Q: How does a small helical binder grip a site that mixes greasy side chains, charges of both signs and exposed backbone? The target is p-nitrobenzoate reductase from Lactobacillaceae.

Its sequence: MRKSNHEGAINLTIEQALHQRHSVRQFTDQPVPLATVREILAAAQLAPSWVNSQPYQIHLAMGAPLERVRQQQAAQEAAGTPGTPDLPVMSRHDWSPQAQRNMADWSAGLGDAGKAMGATAAQLYHAPVVLYLTLPKGYSNWSLYDLGALGNSIVLAATDRGLASMTAYQFIKYPQMLRRELAIPADEDIIVGIGLGYRDDQALVNTIRATRMPLDKILTVHD

The starting 89-residue minibinder: SSEFLSDEEFKKELKKLLLKYLKKYYGDKGEPIFEIIKASGIDRLSNYVKNILSEKLGKDEFTVDDLEDLFENDPDFLDEYLDEFFDGP

Predicted starting complex, target first:
């Protein structure tokens, strides 16, 4: 049961965490204690990396700094300002045919729940905590792989503690603003953001679930 | 006249072109995608497209031809908007 006698402390099996984790696009205003986020990050640091390189930095935003970021993000979104992410976005037409089909199916299948998606995204999903994961400029492609392992470990450790998460491009659309507001060094590329908080169980946008390809579409056995 | 589009006329023409090109690129999936953008993001898309046109053309008022030329000649802007709008799971 997610709600235990220990407030904010849940113990899941790995299998349960994998099944329960999903992207949450509307958080409640319930505050997340910094100590809880630190516990999540300490657990997530156990993620492997190339020769234990641990090439990343984490910038945690909450409180007034995060609210300033949220306000400026919303203003840029309303103005229609295009994103300028440090990690370039590939045009959909340049992705593999399999990836293009999956992305089209995702976008087309969101239904009524997806109609609120833009409004919550413009407000950073009302997340009370955002983690910005960065890499030093000139990083190895293997460091991107390592950042993915860290990011997934963060969202699973958060799930294990009864928190919800959102890993999203929306958090890193405007890196110049992020560097200014959060004093992020100019020699760090801001790769991905993760929102943390408690899920709003009344929000239709939180009913969105992804499907996955049948395993046989991606698995070839060589025995 | 209808040479330069008012803001409301711009959005109306943008919706028509958006639907046309979403169907062109995504077939049967184009219309569900259009309905989500229409319901949640047309004002933002309108501002986004005006920013792109202003940068490309050096002006702040636009015709139907300006919009049609953008969709026909620079379709990558639509993919970029979709990626910014539709975050992943």
């Amino acid at each position: 049961m997610r709600k235990s006698n220990h407030e904010g402390a849940i113990n899941l099996t790995i299998e349960q965490a994998l099944h329960q984790r999903h992207s949450v696009r509307q958080f409640t205003d319930q505050p997340v204690p910094l100590a809880t986020v630190r516990e999540i990050l300490a657990a997530a640091q156990l993620a492997p990396s190339w020769v234990n390189s641990q090439p990343y930095q984490i910038h945690l935003a909450m409180g007034a700094p995060l609210e300033r970021v949220r306000q400026q993000q919303a203003a840029q979104e309303a103005a229609g300002t295009p994103g300028t992410p440090d990690l370039p976005v590939m045009s959909r037409h340049d992705w593999s045919p399999q990836a293009q089909r999956n992305m089209a199916d995702w976008s087309a299948g969101l239904g009524d729940a997806g109609k609120a998606m833009g409004a919550t995204a413009a407000q950073l999903y009302h997340a009370p905590v955002v983690l910005y994961l960065t890499l030093p400029k000139g990083y190895s492609n293997w460091s991107l792989y390592d950042l993915g392992a860290l990011g997934n470990s963060i969202v699973l450790a958060a799930t294990d503690r009864g928190l919800a998460s959102m890993t999203a491009y929306q958090f890193i659309k405007y890196p110049q603003m992020l560097r200014r507001e959060l004093a992020i060094p100019a020699d760090e590329d801001i790769i991905v953001g993760i929102g943390l908080g408690y899920r709003d169980d009344q929000a239709l946008v939180n009913t969105i679930r992804a499907t996955r390809m049948p395993l046989d579409k991606i698995l070839t056995v060589h025995d | 006249s209808s040479e330069f589009l008012s803001d409301e006329e711009f959005k109306k023409e943008l919706k028509k072109l958006l639907l046309k090109y979403l169907k062109k690129y995504y077939g049967d999936k184009g219309e569900p995608i259009f309905e989500i953008i229409k319901a949640s993001g047309i004002d933002r898309l309108s501002n986004y497209v005006k920013n792109i046109l202003s940068e490309k053309l050096g002006k702040d008022e636009f015709t139907v031809d300006d919009l049609e030329d953008l969709f026909e000649n620079d379709p990558d802007f639509l993919d970029e908007y979709l990626d910014e709008f539709f975050d992943g799971p």

A: In principle, by covering nonpolar surface while giving buried polar groups a partner. Every binding verdict here comes from a prediction, as does every structure, and none is measured.

Q: Taking the starting binder as the reference, Y26->D + Y48->S: keep or toss?

A: Toss; predicted binding worsens sharply. Y26 in helix 1 rests on target A104, and Y48 in helix 3 covers target G80 and P82. Small polar replacements probably cannot supply that packing, but the mutant cannot be placed reliably, so its contacts are unknown.

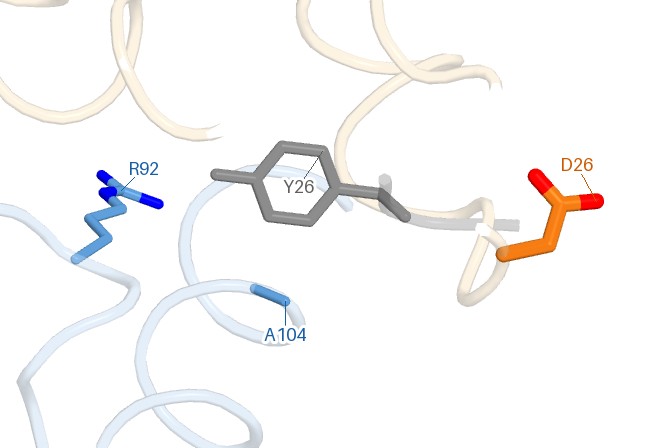
Y26->D overlaid on the earlier pose near target R92 and A104, with the old side chain gray, the new one orange and target residues blue. In every panel, a dashed line is a polar contact in that particular model; the text goes by what most predictions agree on, which may be fewer bonds.

Q: Does binding survive P89->F intact?

A: Yes, and it is predicted to improve. This terminal residue keeps its backbone hydrogen bond to target S23, trades packing on target W106 and A210 for T167 and V192, and pairs with the backbone of target T167. Unlike proline, phenylalanine has a backbone NH to donate, which may help. This mutant becomes the reference.

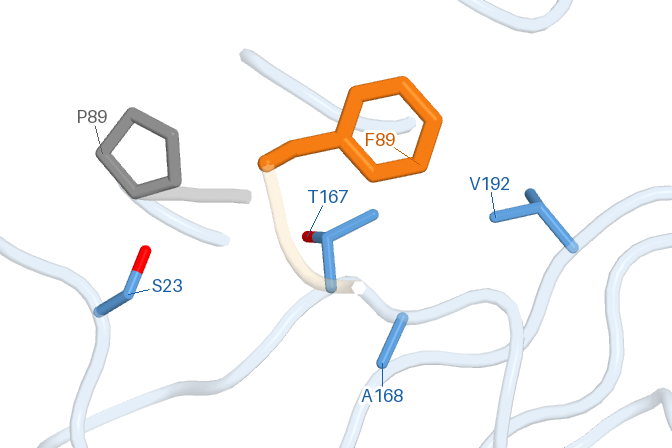
P89->F, with the old binder overlaid on the new pose, near target S23, T167, A168 and V192.

Q: Your verdict on K29->E + F86->V: help, hindrance or neither?

A: A predicted hindrance. In helix 2, K29's salt bridge to target D105 gives way to a pairing of like charges. In helix 5, F86 lies against target W106, S107, L110 and M117, whereas valine only grazes M117 and Q170. Either change could be responsible.

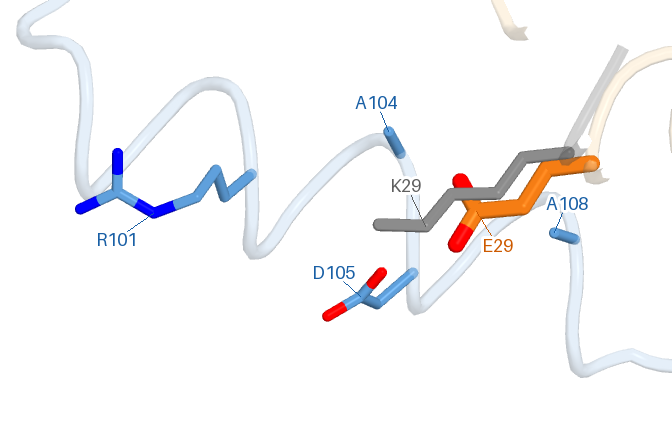
K29->E near target R101, A104, D105 and A108.

Q: D76->V: keep or toss, binding-wise?

A: Either; predicted binding is about the same, so the reference stays. D76 in helix 5 only brushes target S91 and H93, and valine makes no lasting contact, so little seems to be at stake.

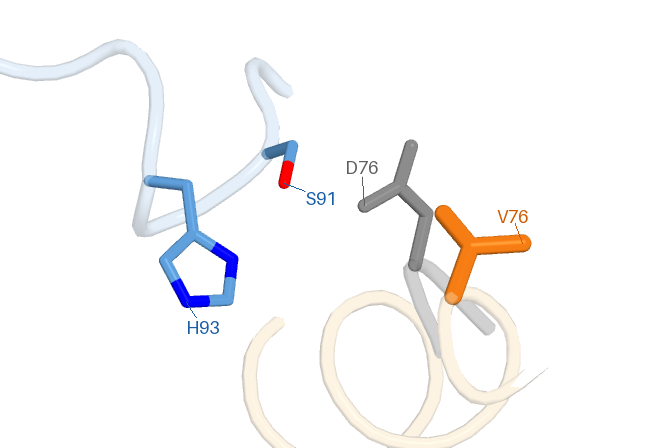
D76->V near target S91 and H93.

Q: Does binding come through P32->M + F89->H intact?

A: No, it weakens in the prediction. Methionine in helix 2 sits on target A108, as proline does. Histidine retains the terminal backbone bonds and packing on target T167, but loses target V192. The more polar ring may fit less well, though the two edits are not separated.

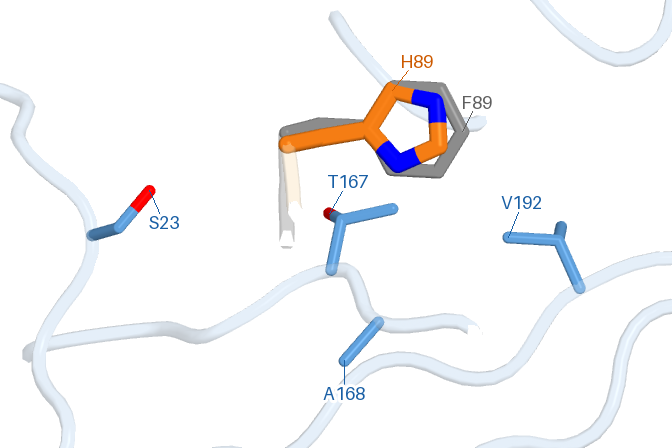
F89->H near target S23, T167, A168 and V192.

Q: Is N51->L + E84->D a help, a hindrance or neither?

A: Neither, really, as modelled. Leucine in helix 3 gives up N51's hydrogen bonds to the backbone of target A79 and G80. Aspartate in helix 5 preserves the bonds to target G83 and Y169 and the salt bridge to target K173, and adds a backbone bond to target Q170, perhaps compensating.

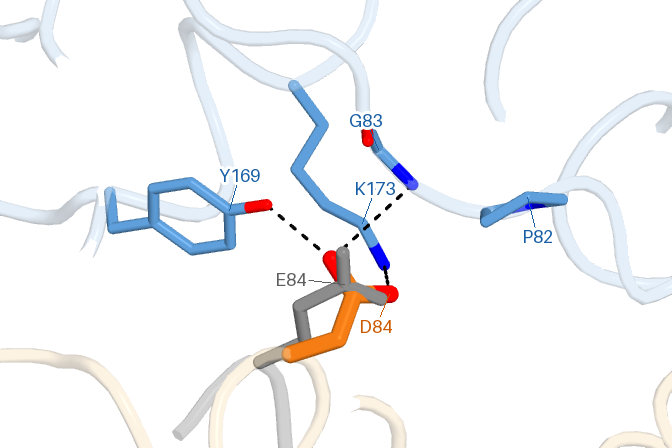
E84->D near target P82, G83, Y169 and K173.

Q: Keep or toss R44->F + L82->I?

A: Either; computed binding hardly moves, and the reference stands. In helix 3, phenylalanine extends R44's contact with target E77 to A78 and A122. In helix 5, isoleucine loses L82's backbone bond to target R92 and most of its packing there. Gain and loss may cancel.

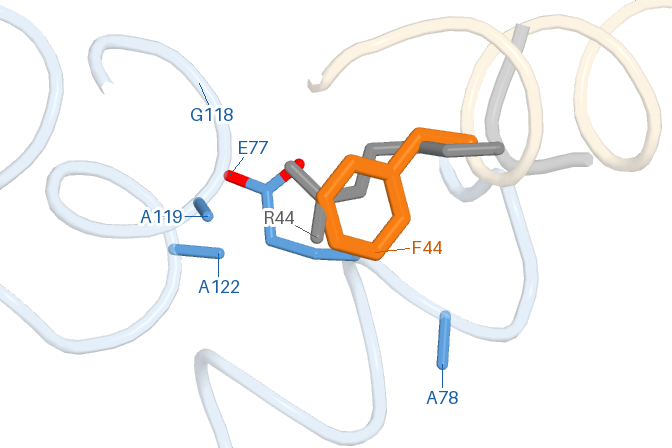
R44->F near target E77, A78, G118, A119 and A122.

Q: Does binding survive N51->D + E80->L?

A: Yes, it is predicted to stay intact, without a gain. Aspartate lacks asparagine's donor group and loses the bonds to target A79 and G80, which again look dispensable. Binder position 80, in helix 5, goes from skimming target G83 to no stable contact.

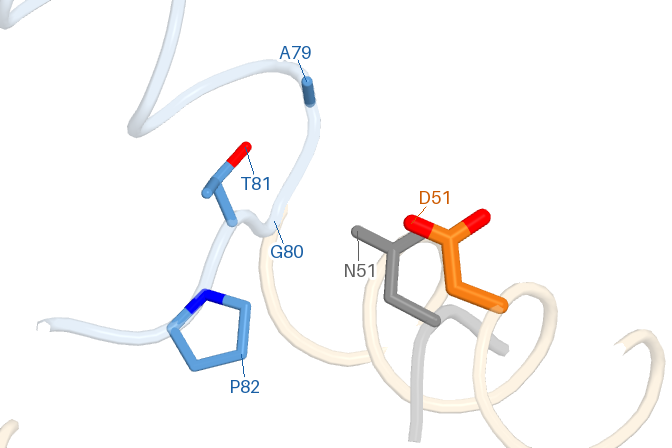
N51->D near target A79, G80, T81 and P82.

Q: What is the verdict on R44->M + E80->R?

A: A help to predicted binding, making this the reference. Methionine leans on target E77 just as arginine does, and R80 has no steady partner where E80 skims target G83. The contacts do not explain the gain.

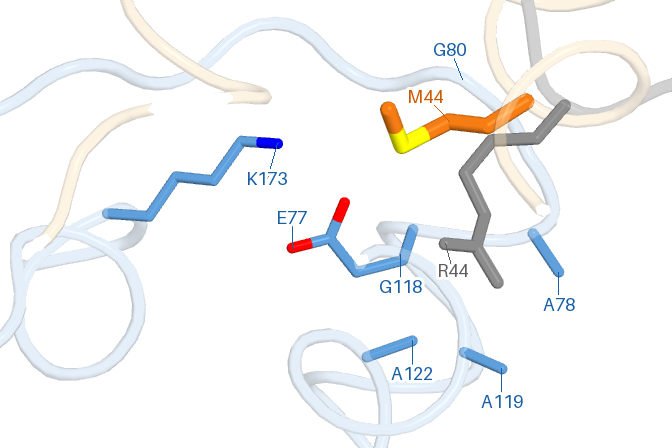
R44->M near target E77, A78, A122 and K173.

Q: I36->K + L82->F: keep or toss?

A: Toss; modelled binding is far worse. I36 in helix 2 nestles against target L110 and G114, L82 lies along target R92, and neither replacement holds a contact. The binder shifts, and its K29 loses the salt bridge to target D105. A charge facing a nonpolar patch is a plausible cause, though the bulkier ring may contribute.

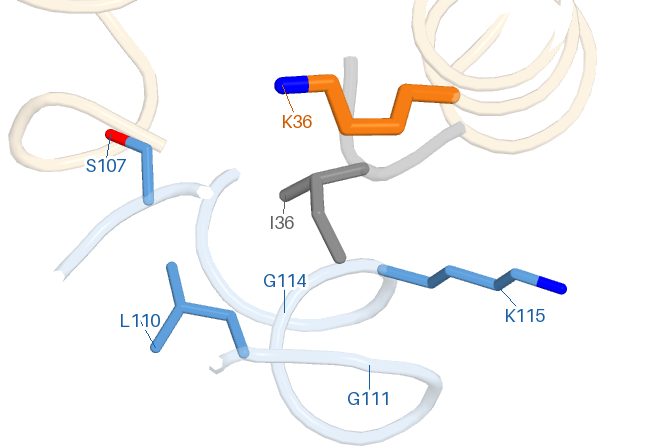
I36->K near target S107, L110, G111, G114 and K115.

Q: Does binding stay intact with D87->E + F89->T?

A: No, it is expected to weaken. In the tail, glutamate turns D87's faint contact with target A168, Y169 and Q170 into packing and hydrogen bonds. Threonine still bonds to target S23 and adds R21, but leaves target T167 for W106 and A210. Losing the ring and its backbone pairing may outweigh the new contacts.

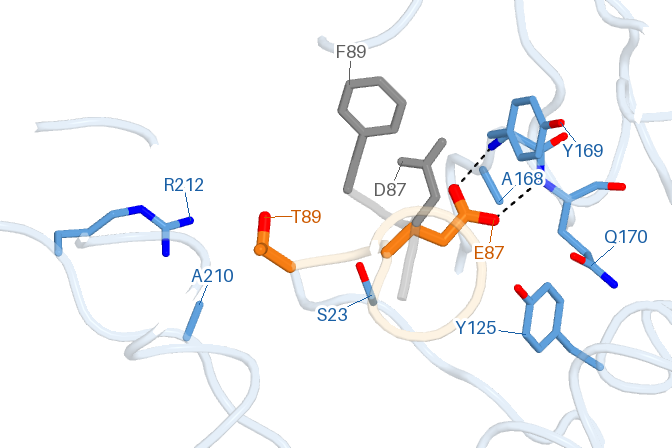
D87->E + F89->T near target S23, A168, Y169, Q170 and A210.

Q: Help, hindrance or neither for D87->G + G88->D?

A: A help, by the prediction, and the new reference. Both old residues touch the target only lightly. The backbone of G87 now hydrogen-bonds to target Y169 and Q170, while D88 forms a salt bridge with target R25 and rests on target M166 and A168. Glycine's flexibility may let the tail settle with its acid beside the arginine.

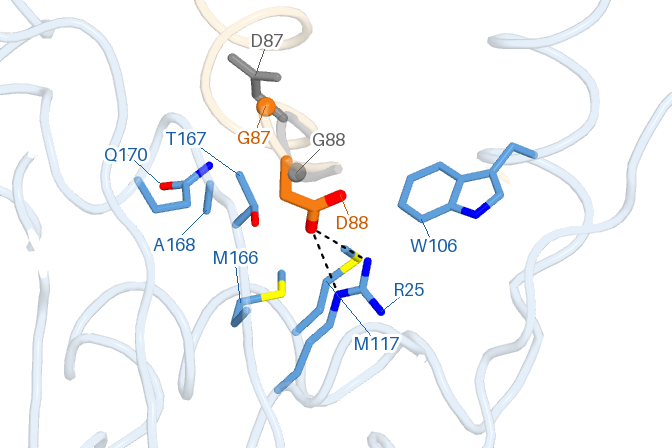
D87->G + G88->D near target R25, M166, T167, A168 and Q170.

Q: T63->S + V64->A: keep or toss?

A: Either; predicted binding is essentially unaffected, and the reference is unchanged. These positions, in a loop and helix 4 respectively, have no steady contact with the target before or after.

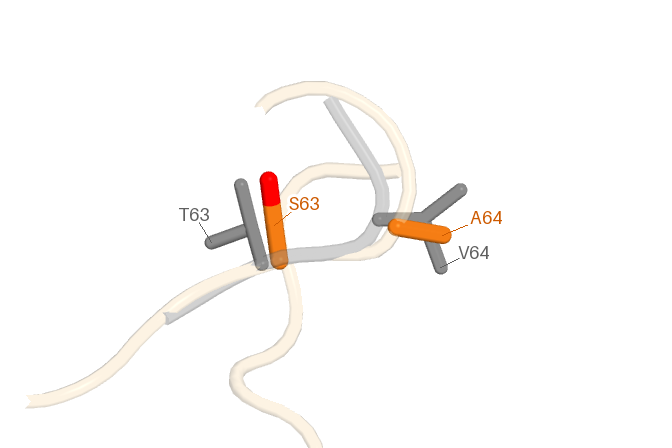
T63->S + V64->A, with no target residue close enough to draw.

Q: Does binding survive F85->W intact?

A: No, computed binding weakens. F85 in helix 5 fits against target M117 and G118. Tryptophan keeps the backbone bond to target Q170 but loses that packing, and binder S40 loses its hold on target K115 and A116. The larger ring is probably too bulky here.

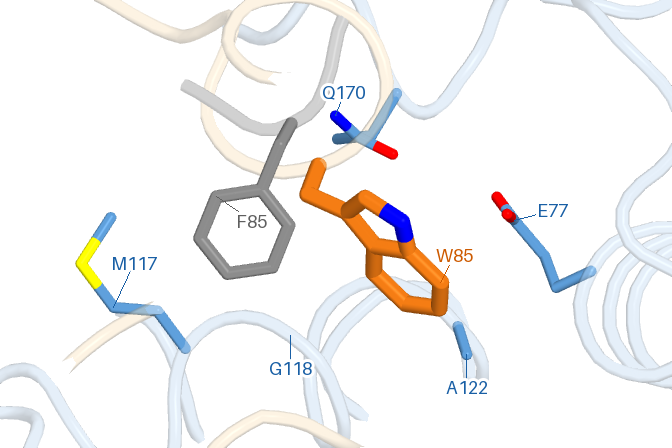
F85->W near target E77, M117, G118, A122 and Q170.

Q: Could you give me your verdict on Y26->P + F86->Y?

A: A large predicted hindrance. Proline loses Y26's contact with target A104 and may distort helix 1. Tyrosine at 86 keeps target M117 but loses W106, S107 and L110, perhaps because its hydroxyl suits that largely nonpolar patch poorly. Neither edit can be blamed alone.

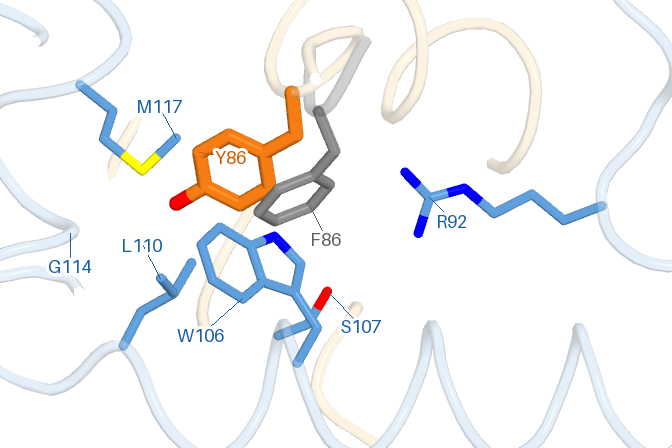
F86->Y near target W106, S107, L110 and M117.

Q: Which design comes out best?

A: The one carrying R44->M + E80->R + D87->G + G88->D + P89->F, predicted to bind far better than the start, with a confidently modelled interface.

Its sequence: SSEFLSDEEFKKELKKLLLKYLKKYYGDKGEPIFEIIKASGIDMLSNYVKNILSEKLGKDEFTVDDLEDLFENDPDFLDRYLDEFFGDF

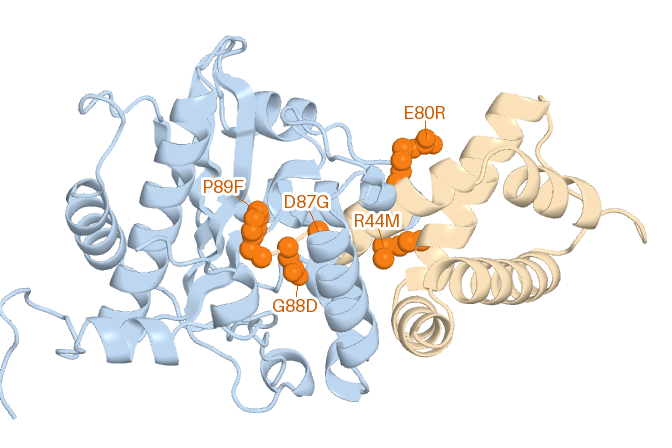
The final complex, with the target pale blue, the binder pale orange and side chains that differ from the start as orange spheres.

Q: So what does this target want from a binder?

A: The predictions favor a close-fitting nonpolar cluster: F85 on target M117 and G118, F86 on target W106 and L110, and I36 alongside. In the tail they favor G87 against target Y169 and Q170, an acid at 88 for target R25, and F89 paired with target T167. Around these, they support keeping tyrosines at 26 and 48 and a positive K29 facing target D105. Either acid at 84 reaches target K173, and M44 with R80 is favored for unclear reasons. Binder positions 51, 63, 64 and 76 appear tolerant.

They disfavor tryptophan at 85. On the less certain evidence of paired edits, they also argue against lysine at 36, an acid at 29, valine or tyrosine at 86, and histidine or threonine at 89.